# Nanobody mutations against a bacterial PilZ domain-containing protein

Target sequence: MTEERRREIRPESLNLLDYLVVDKEGKQGEYSMGRTINVSEGGVLIETHLPLALGQQVMLTMGLKDELVDVMGRVVHTKTVAERHQSGIEFFHVAQYDKKAISHYVKAFHKLYPETRNQPLY

Starting nanobody (both chains are numbered sequentially): EVQLLESGGGLVQPGGSLRLSCAASGRTSSLFSMGWFRQAPGKGREFVATIRVIGGVTYYGDSVKGRFTISRDNSKNTAYLQMNSLRAEDTAVYYCAAAEKYSSDRYSEESYDYWGQGTQVTVSS

A model of the two together, with the target as the first chain:
Amino acid sequence: MTEERRREIRPESLNLLDYLVVDKEGKQGEYSMGRTINVSEGGVLIETHLPLALGQQVMLTMGLKDELVDVMGRVVHTKTVAERHQSGIEFFHVAQYDKKAISHYVKAFHKLYPETRNQPLY
Amino acid sequence: EVQLLESGGGLVQPGGSLRLSCAASGRTSSLFSMGWFRQAPGKGREFVATIRVIGGVTYYGDSVKGRFTISRDNSKNTAYLQMNSLRAEDTAVYYCAAAEKYSSDRYSEESYDYWGQGTQVTVSS
């Protein structure tokens, strides 16, 4: 009998994710961390130390810590205020087997930050 | 070009454990992922596990989730498959595989560019 997993989700652990810049040929580039500002089934708004460019492809490592998945996305929105760089990233080609992990993450994020529910990503 | 060499296969009792190793050599700095497939007699290759070189994110086939653990030692360019709670249906030739680039279908053998020669794992009472 599997014991139900219970976990206290802290803001910084739930809203930290890795990203890997991937060029259009699939080659790996810069790898760093970002902060999830908001998330949906189809995209994420992240804050990074270095700016991302419109059209740039990035692979995001996201999810609850025992359900991490890699999701490919494209930067469709950017904003920089006071050296904080925010990027809206639209997911593409989300495999069916990754959708459950993404949905769990989205639900957990909005439970912890209910003010983000029903807000546009960007 | 990358060469892959598996080791650690053998005969084990049901419920036992075995650790496979896959050493990569050649132009390994460009590898995106390393993983394992297996092929039982009369069957096609089945995805077992993969690990992303950068970041170490892991994925498992449903039949091995919770029992097998993939890991990697970056300094040795070596991937490991720790197989616990082995069952008769785990009997197969295990193949190491490596990919040079991202693929949205990590479970497909077509997404992997390099293959080892295979190592036999036999689980028999």

All structures here are predicted, and every binding outcome is computed from them rather than measured.

## Step 1: R52N

Q: What happens when asparagine replaces the binder's Arg52 in CDR2?

A: Predicted binding is greatly reduced, and the starting design remains the baseline. Arg52 packs against target Met59 and Asp70, hydrogen-bonds to Thr61 and forms a salt bridge with Asp70. Asparagine, probably too short and lacking the charge, yields no reliable pose.

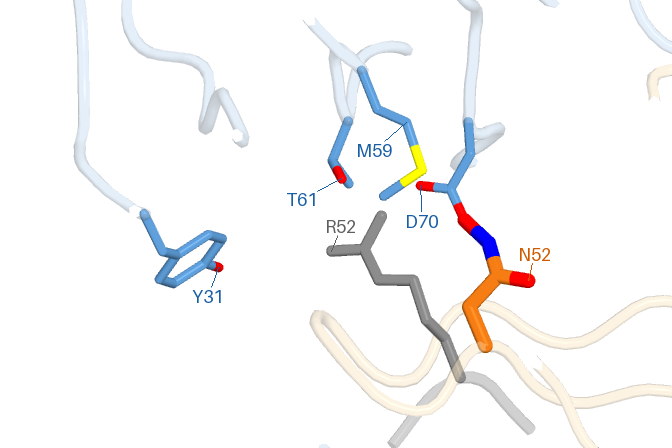
R52N near target Met59, Thr61 and Asp70, with the old side chain gray, the new orange and target residues blue. Dashes in these pictures mark polar contacts in a single prediction; the description keeps to bonds found in a majority of the models.

## Step 2: S104Y

Q: How does tyrosine fare at CDR3 position 104?

A: Predicted binding is essentially unchanged, so the baseline stays. Ser104's backbone hydrogen bond to target Tyr97 gives way to packing against His93, while binder Tyr102 gains a backbone bond to target Gly26. These changes may cancel out.

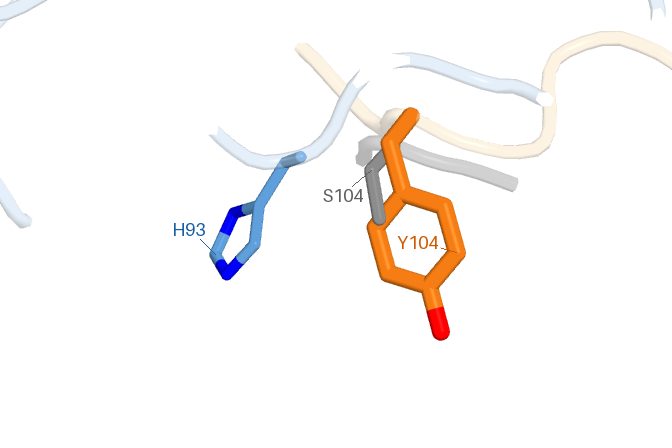
S104Y beside target His93.

## Step 3: S104N

Q: What about asparagine at the same position?

A: The calculation has no clear preference, and serine stays. Asn104 only grazes target His93 and Ala95, suggesting that the lost bond to Tyr97 contributes little.

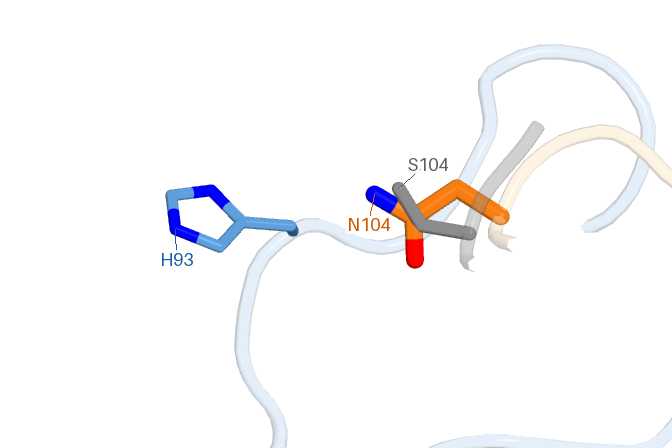
S104N with target His93.

## Step 4: L31N

Q: What does a polar replacement for Leu31 do in CDR1?

A: It leaves predicted binding about the same and is not kept. Both residues hydrogen-bond to target Gln28 through their backbone, which probably makes the side chain secondary.

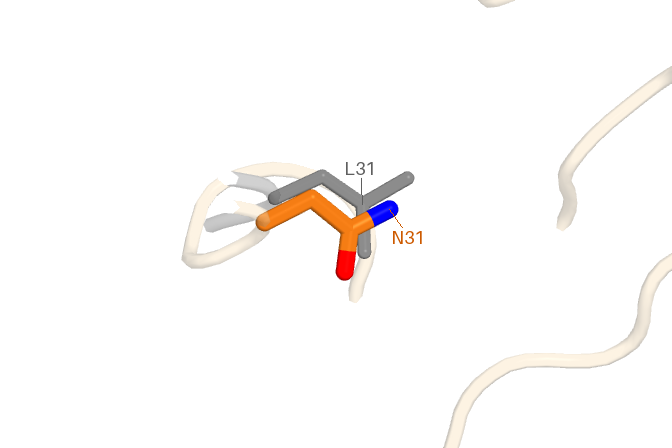
L31N, with no target residue close enough to draw.

## Step 5: Y102I

Q: What follows from exchanging CDR3's Tyr102 for isoleucine?

A: Predicted binding is improved, and this becomes the baseline. Tyr102 rests against target Met59 and Met72. In a shifted pose, Ile102 contacts Leu20, Val22, Lys27, Gln28 and Met59, and forms a backbone hydrogen bond with Gly26. Its compact, branched side chain seems to suit this largely nonpolar patch.

The shift also brings binder Ser30, Phe32 and Ser104 to target Gln28, Leu20 and Asp70, respectively. Binder Arg52 leaves target Met59, and Ser104 loses its bond to target Tyr97.

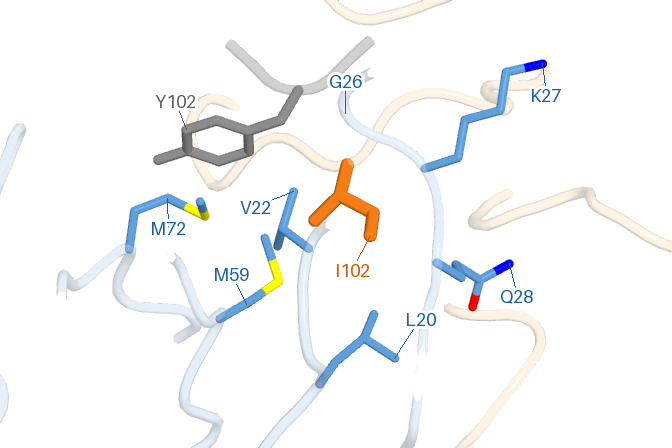
Y102I among target Leu20, Val22, Gly26, Lys27, Gln28, Met59 and Met72.

## Step 6: R52K

Q: How does lysine compare with arginine at binder position 52?

A: Lysine is predicted to boost binding and joins Ile102 in the baseline. It preserves the hydrogen bond to target Thr61 and the salt bridge with Asp70, and adds packing against Asp70. The slimmer positive group may fit the shifted pose more closely.

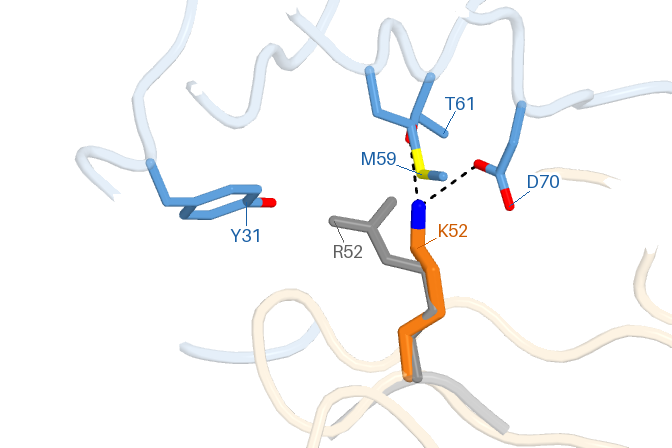
R52K near target Met59, Thr61 and Asp70.

## Step 7: S104Y

Q: What does Tyr104 do in the current baseline?

A: This time it is disfavored by the calculation, and serine stays. Tyrosine trades serine's contact with target Asp70 for Met72 and His93. Binder Ile102 picks up a backbone bond to target Gly26, but binder Val57 leaves target Thr61. A ring tolerated in step 2 apparently fits the altered interface less well.

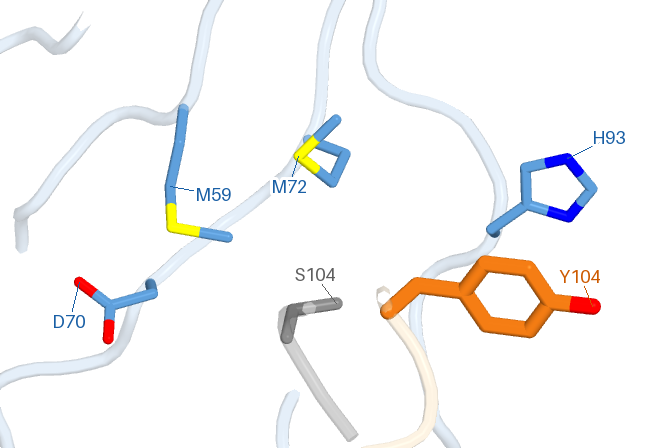
S104Y with target Asp70, Met72 and His93.

## Step 8: I102H

Q: How does histidine perform at binder position 102?

A: Predicted binding is sharply reduced, so isoleucine stays. Ile102 lies against target Val22, Lys27, Gln28 and Met59, whereas the histidine variant cannot be placed with confidence. A polar ring may match that patch poorly.

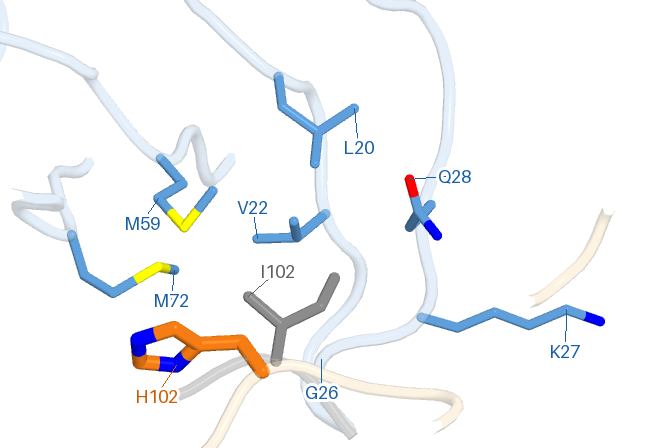
I102H near target Val22, Lys27, Gln28 and Met59.

## Step 9: S103M

Q: What is the effect of methionine at CDR3 position 103?

A: The calculation strongly disfavors it, and the baseline holds. Ser103 merely brushes target Met59. Methionine finds no lasting contact, and binder Ser104 loses target Asp70. These small changes do not fully explain so large a drop.

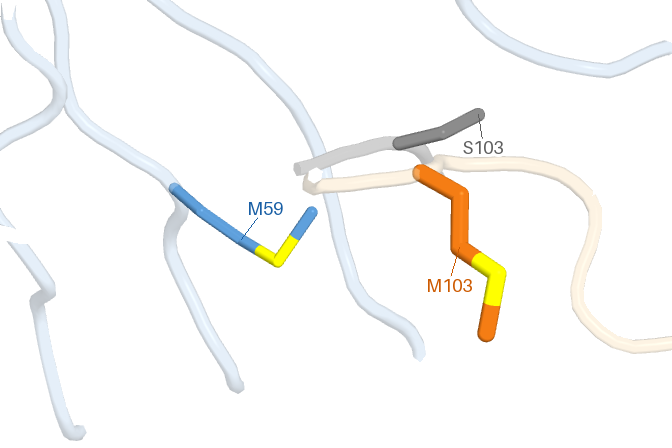
S103M beside target Met59.

## Step 10: Y59S

Q: What happens when CDR2's Tyr59 becomes serine?

A: Predicted binding is greatly reduced, and tyrosine is retained. Its ring covers target Leu68, Val69 and Asp70, and it hydrogen-bonds to Asp70. Serine also has a hydroxyl but apparently lacks the reach, making no consistent contact. Binder Val57 loses target Thr61 too, and new CDR3 contacts with target Val71, Asp70 and Asp98 do not compensate.

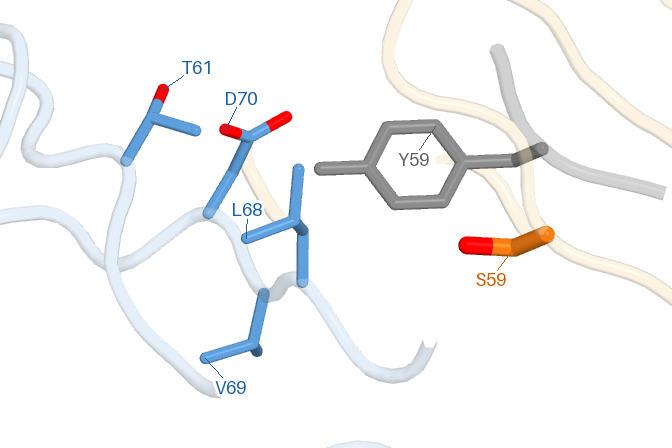
Y59S with target Leu68, Val69 and Asp70.

## Step 11: I102Y

Q: What does restoring tyrosine at binder position 102 do?

A: It is predicted to diminish binding severely and is dropped. Isoleucine's packing around target Val22 and Met59 gives way to an uncertain pose. This variant differs from the starting design only by R52K, so lysine's benefit appears to depend on what occupies position 102.

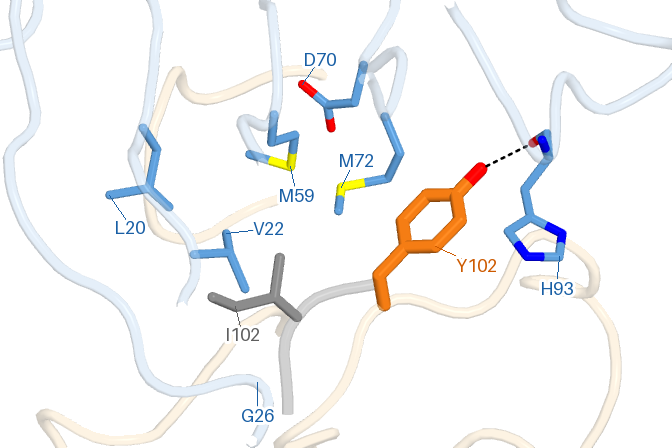
I102Y near target Leu20, Val22, Met59 and Met72.

## Step 12: F32M

Q: How does methionine compare with Phe32 in CDR1?

A: The mutation is heavily disfavored by the calculation, so phenylalanine stays. The ring touches target Leu20, Gln28 and Met59, while methionine keeps only Gln28. Binder Leu31 and Val57 also lose target Gln28 and Thr61, respectively. A broad, rigid ring probably supports this region better than a flexible chain.

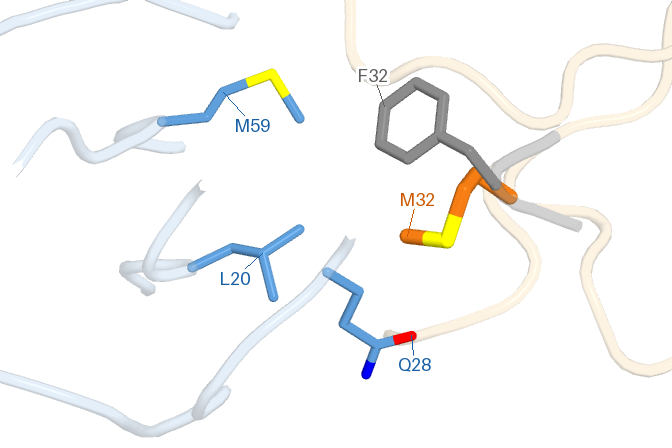
F32M with target Leu20, Gln28 and Met59.

## Step 13: I102Q

Q: What does glutamine do at binder position 102?

A: Predicted binding is steeply reduced, leaving the baseline in place. No dependable pose emerges. A polar amide is probably a poor substitute for isoleucine against target Val22 and Met59.

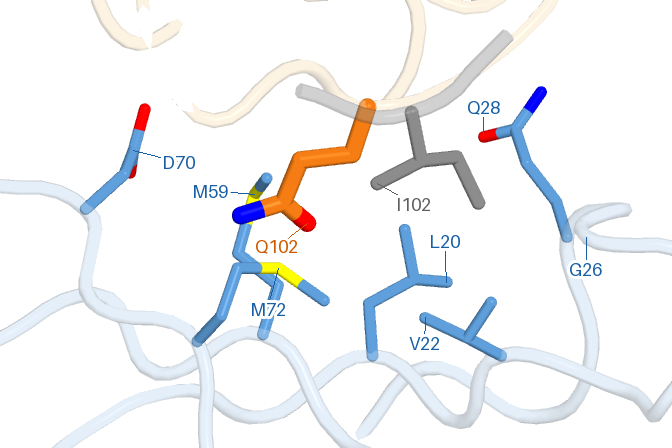
I102Q laid onto the earlier design's pose, near target Leu20, Val22, Gln28 and Met59.

## Step 14: I54Y

Q: How does tyrosine fare in place of CDR2's Ile54?

A: It is predicted to diminish binding and is not kept. Tyr54 retains isoleucine's contact with target Tyr31 and adds Gln28. However, binder Val57 moves from target Thr61 to Leu68, and binder Ile102 loses target Lys27. The added bulk may disturb packing elsewhere.

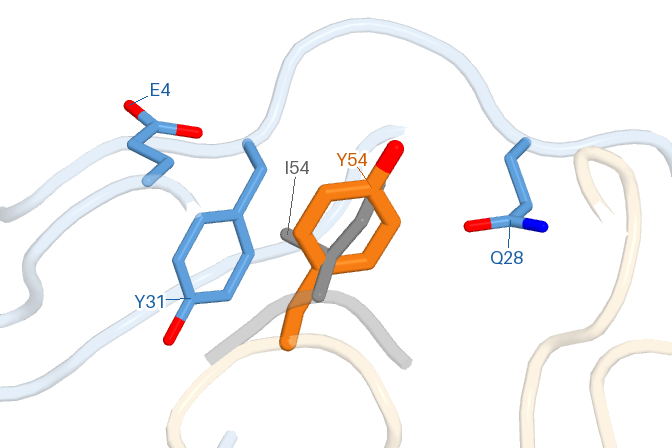
I54Y with target Gln28 and Tyr31.

## Step 15: G55Y

Q: What about tyrosine at neighboring Gly55?

A: Predicted binding is reduced, and glycine remains. Gly55 scarcely meets target Arg7 and Tyr31, whereas tyrosine presses against Tyr31 and the pose moves. Binder Ile54 and Ile102 gain contacts, but Lys52 and Val57 both lose target Thr61, and Lys52 no longer packs against target Asp70. Those losses probably outweigh the gains.

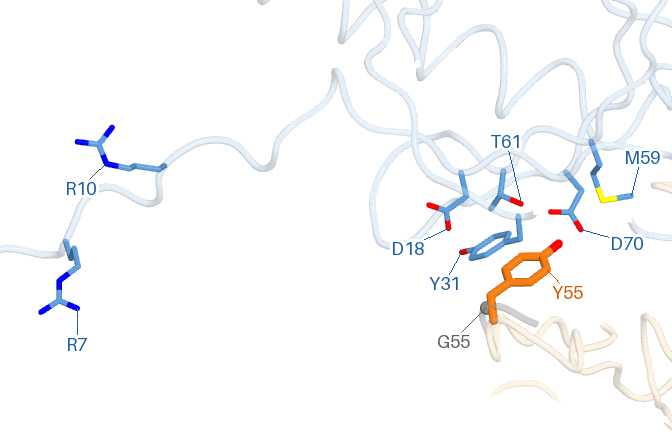
G55Y with target Arg7, Tyr31, Thr61 and Asp70.

## Step 16: S30Q

Q: What is the effect of glutamine at CDR1 position 30?

A: Predicted binding is effectively unchanged, so serine stays. Either residue hydrogen-bonds to target Gln28 through its backbone, and the longer side chain adds no contact.

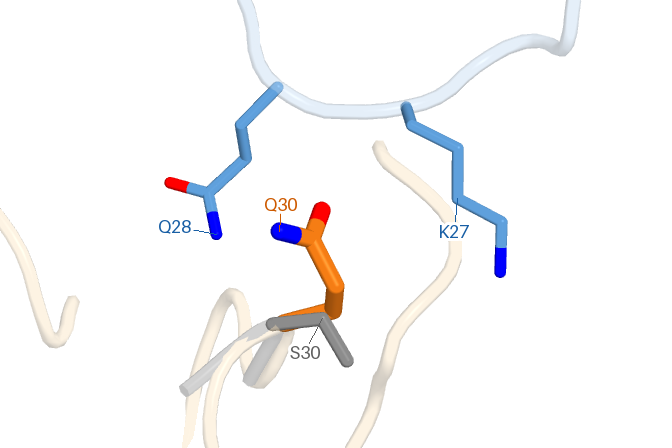
S30Q near target Lys27 and Gln28.

## Step 17: Y107M

Q: What happens when methionine replaces Tyr107 in CDR3?

A: The mutation is favored by the calculation and enters the baseline. Met107 keeps the packing against Tyr97, on a target helix, and adds a backbone hydrogen bond to it. Binder Asp105 also gains packing and a hydrogen bond with target His93. The flexible side chain may let the loop settle closer.

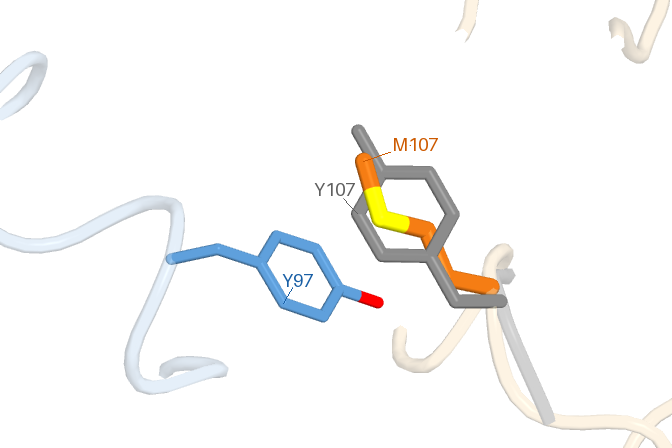
Y107M beside target Tyr97.

## Step 18: I102G

Q: What does removing the side chain at binder position 102 do?

A: Predicted binding is greatly reduced, and isoleucine stays. Glycine holds none of its contacts with target Leu20, Val22, Lys27, Gln28 and Met59. The pose shifts, separating binder Phe32, Tyr59 and Ser104 from target Gln28, Val69 and Asp70, respectively. Isoleucine thus seems to anchor the wider interface.

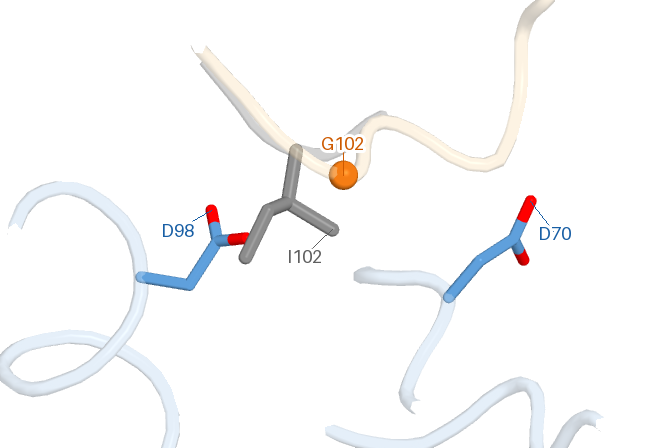
I102G with the old binder laid onto the new pose, showing target Asp70 and Asp98.

## What the predictions favor

The best design carries R52K/Y102I/Y107M. Its interface is modelled with confidence, and its predicted binding is greatly improved over the start.

Final sequence: EVQLLESGGGLVQPGGSLRLSCAASGRTSSLFSMGWFRQAPGKGREFVATIKVIGGVTYYGDSVKGRFTISRDNSKNTAYLQMNSLRAEDTAVYYCAAAEKISSDRMSEESYDYWGQGTQVTVSS

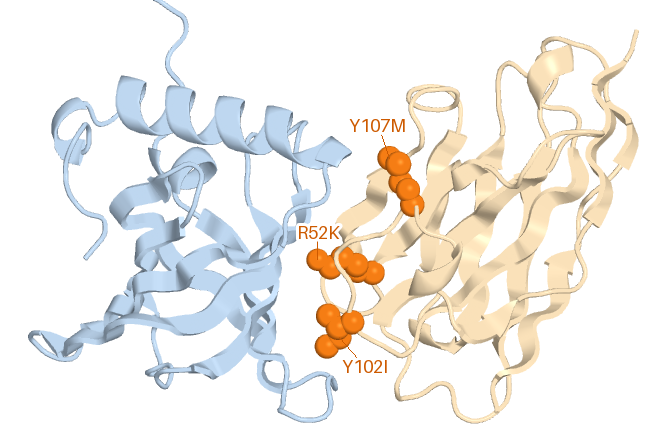
The final complex, with the target pale blue, the binder pale orange and the R52K/Y102I/Y107M side chains as orange spheres.

The predictions favor nonpolar cover for the target's strand residues Leu20, Val22 and Met59, supplied by branched Ile102 and aromatic Phe32 on the binder. Target Thr61 and Asp70 call for a long, positive side chain at binder position 52, preferably lysine when Ile102 is present. Binder Tyr59 provides the ring and hydrogen bond that suit target Leu68 through Asp70. At target Tyr97, flexible methionine is preferred to tyrosine at binder position 107, while binder Asp105 and Arg106 pair with target His93 and Asp98.

Binder positions 30 and 31 contact the target through their backbone and tolerate the mutations tried. In this pose, the predictions advise against polar, aromatic or absent side chains at 102, short residues at 52 or 59, losing the ring at 32, and added bulk at 54, 55, 103 or 104.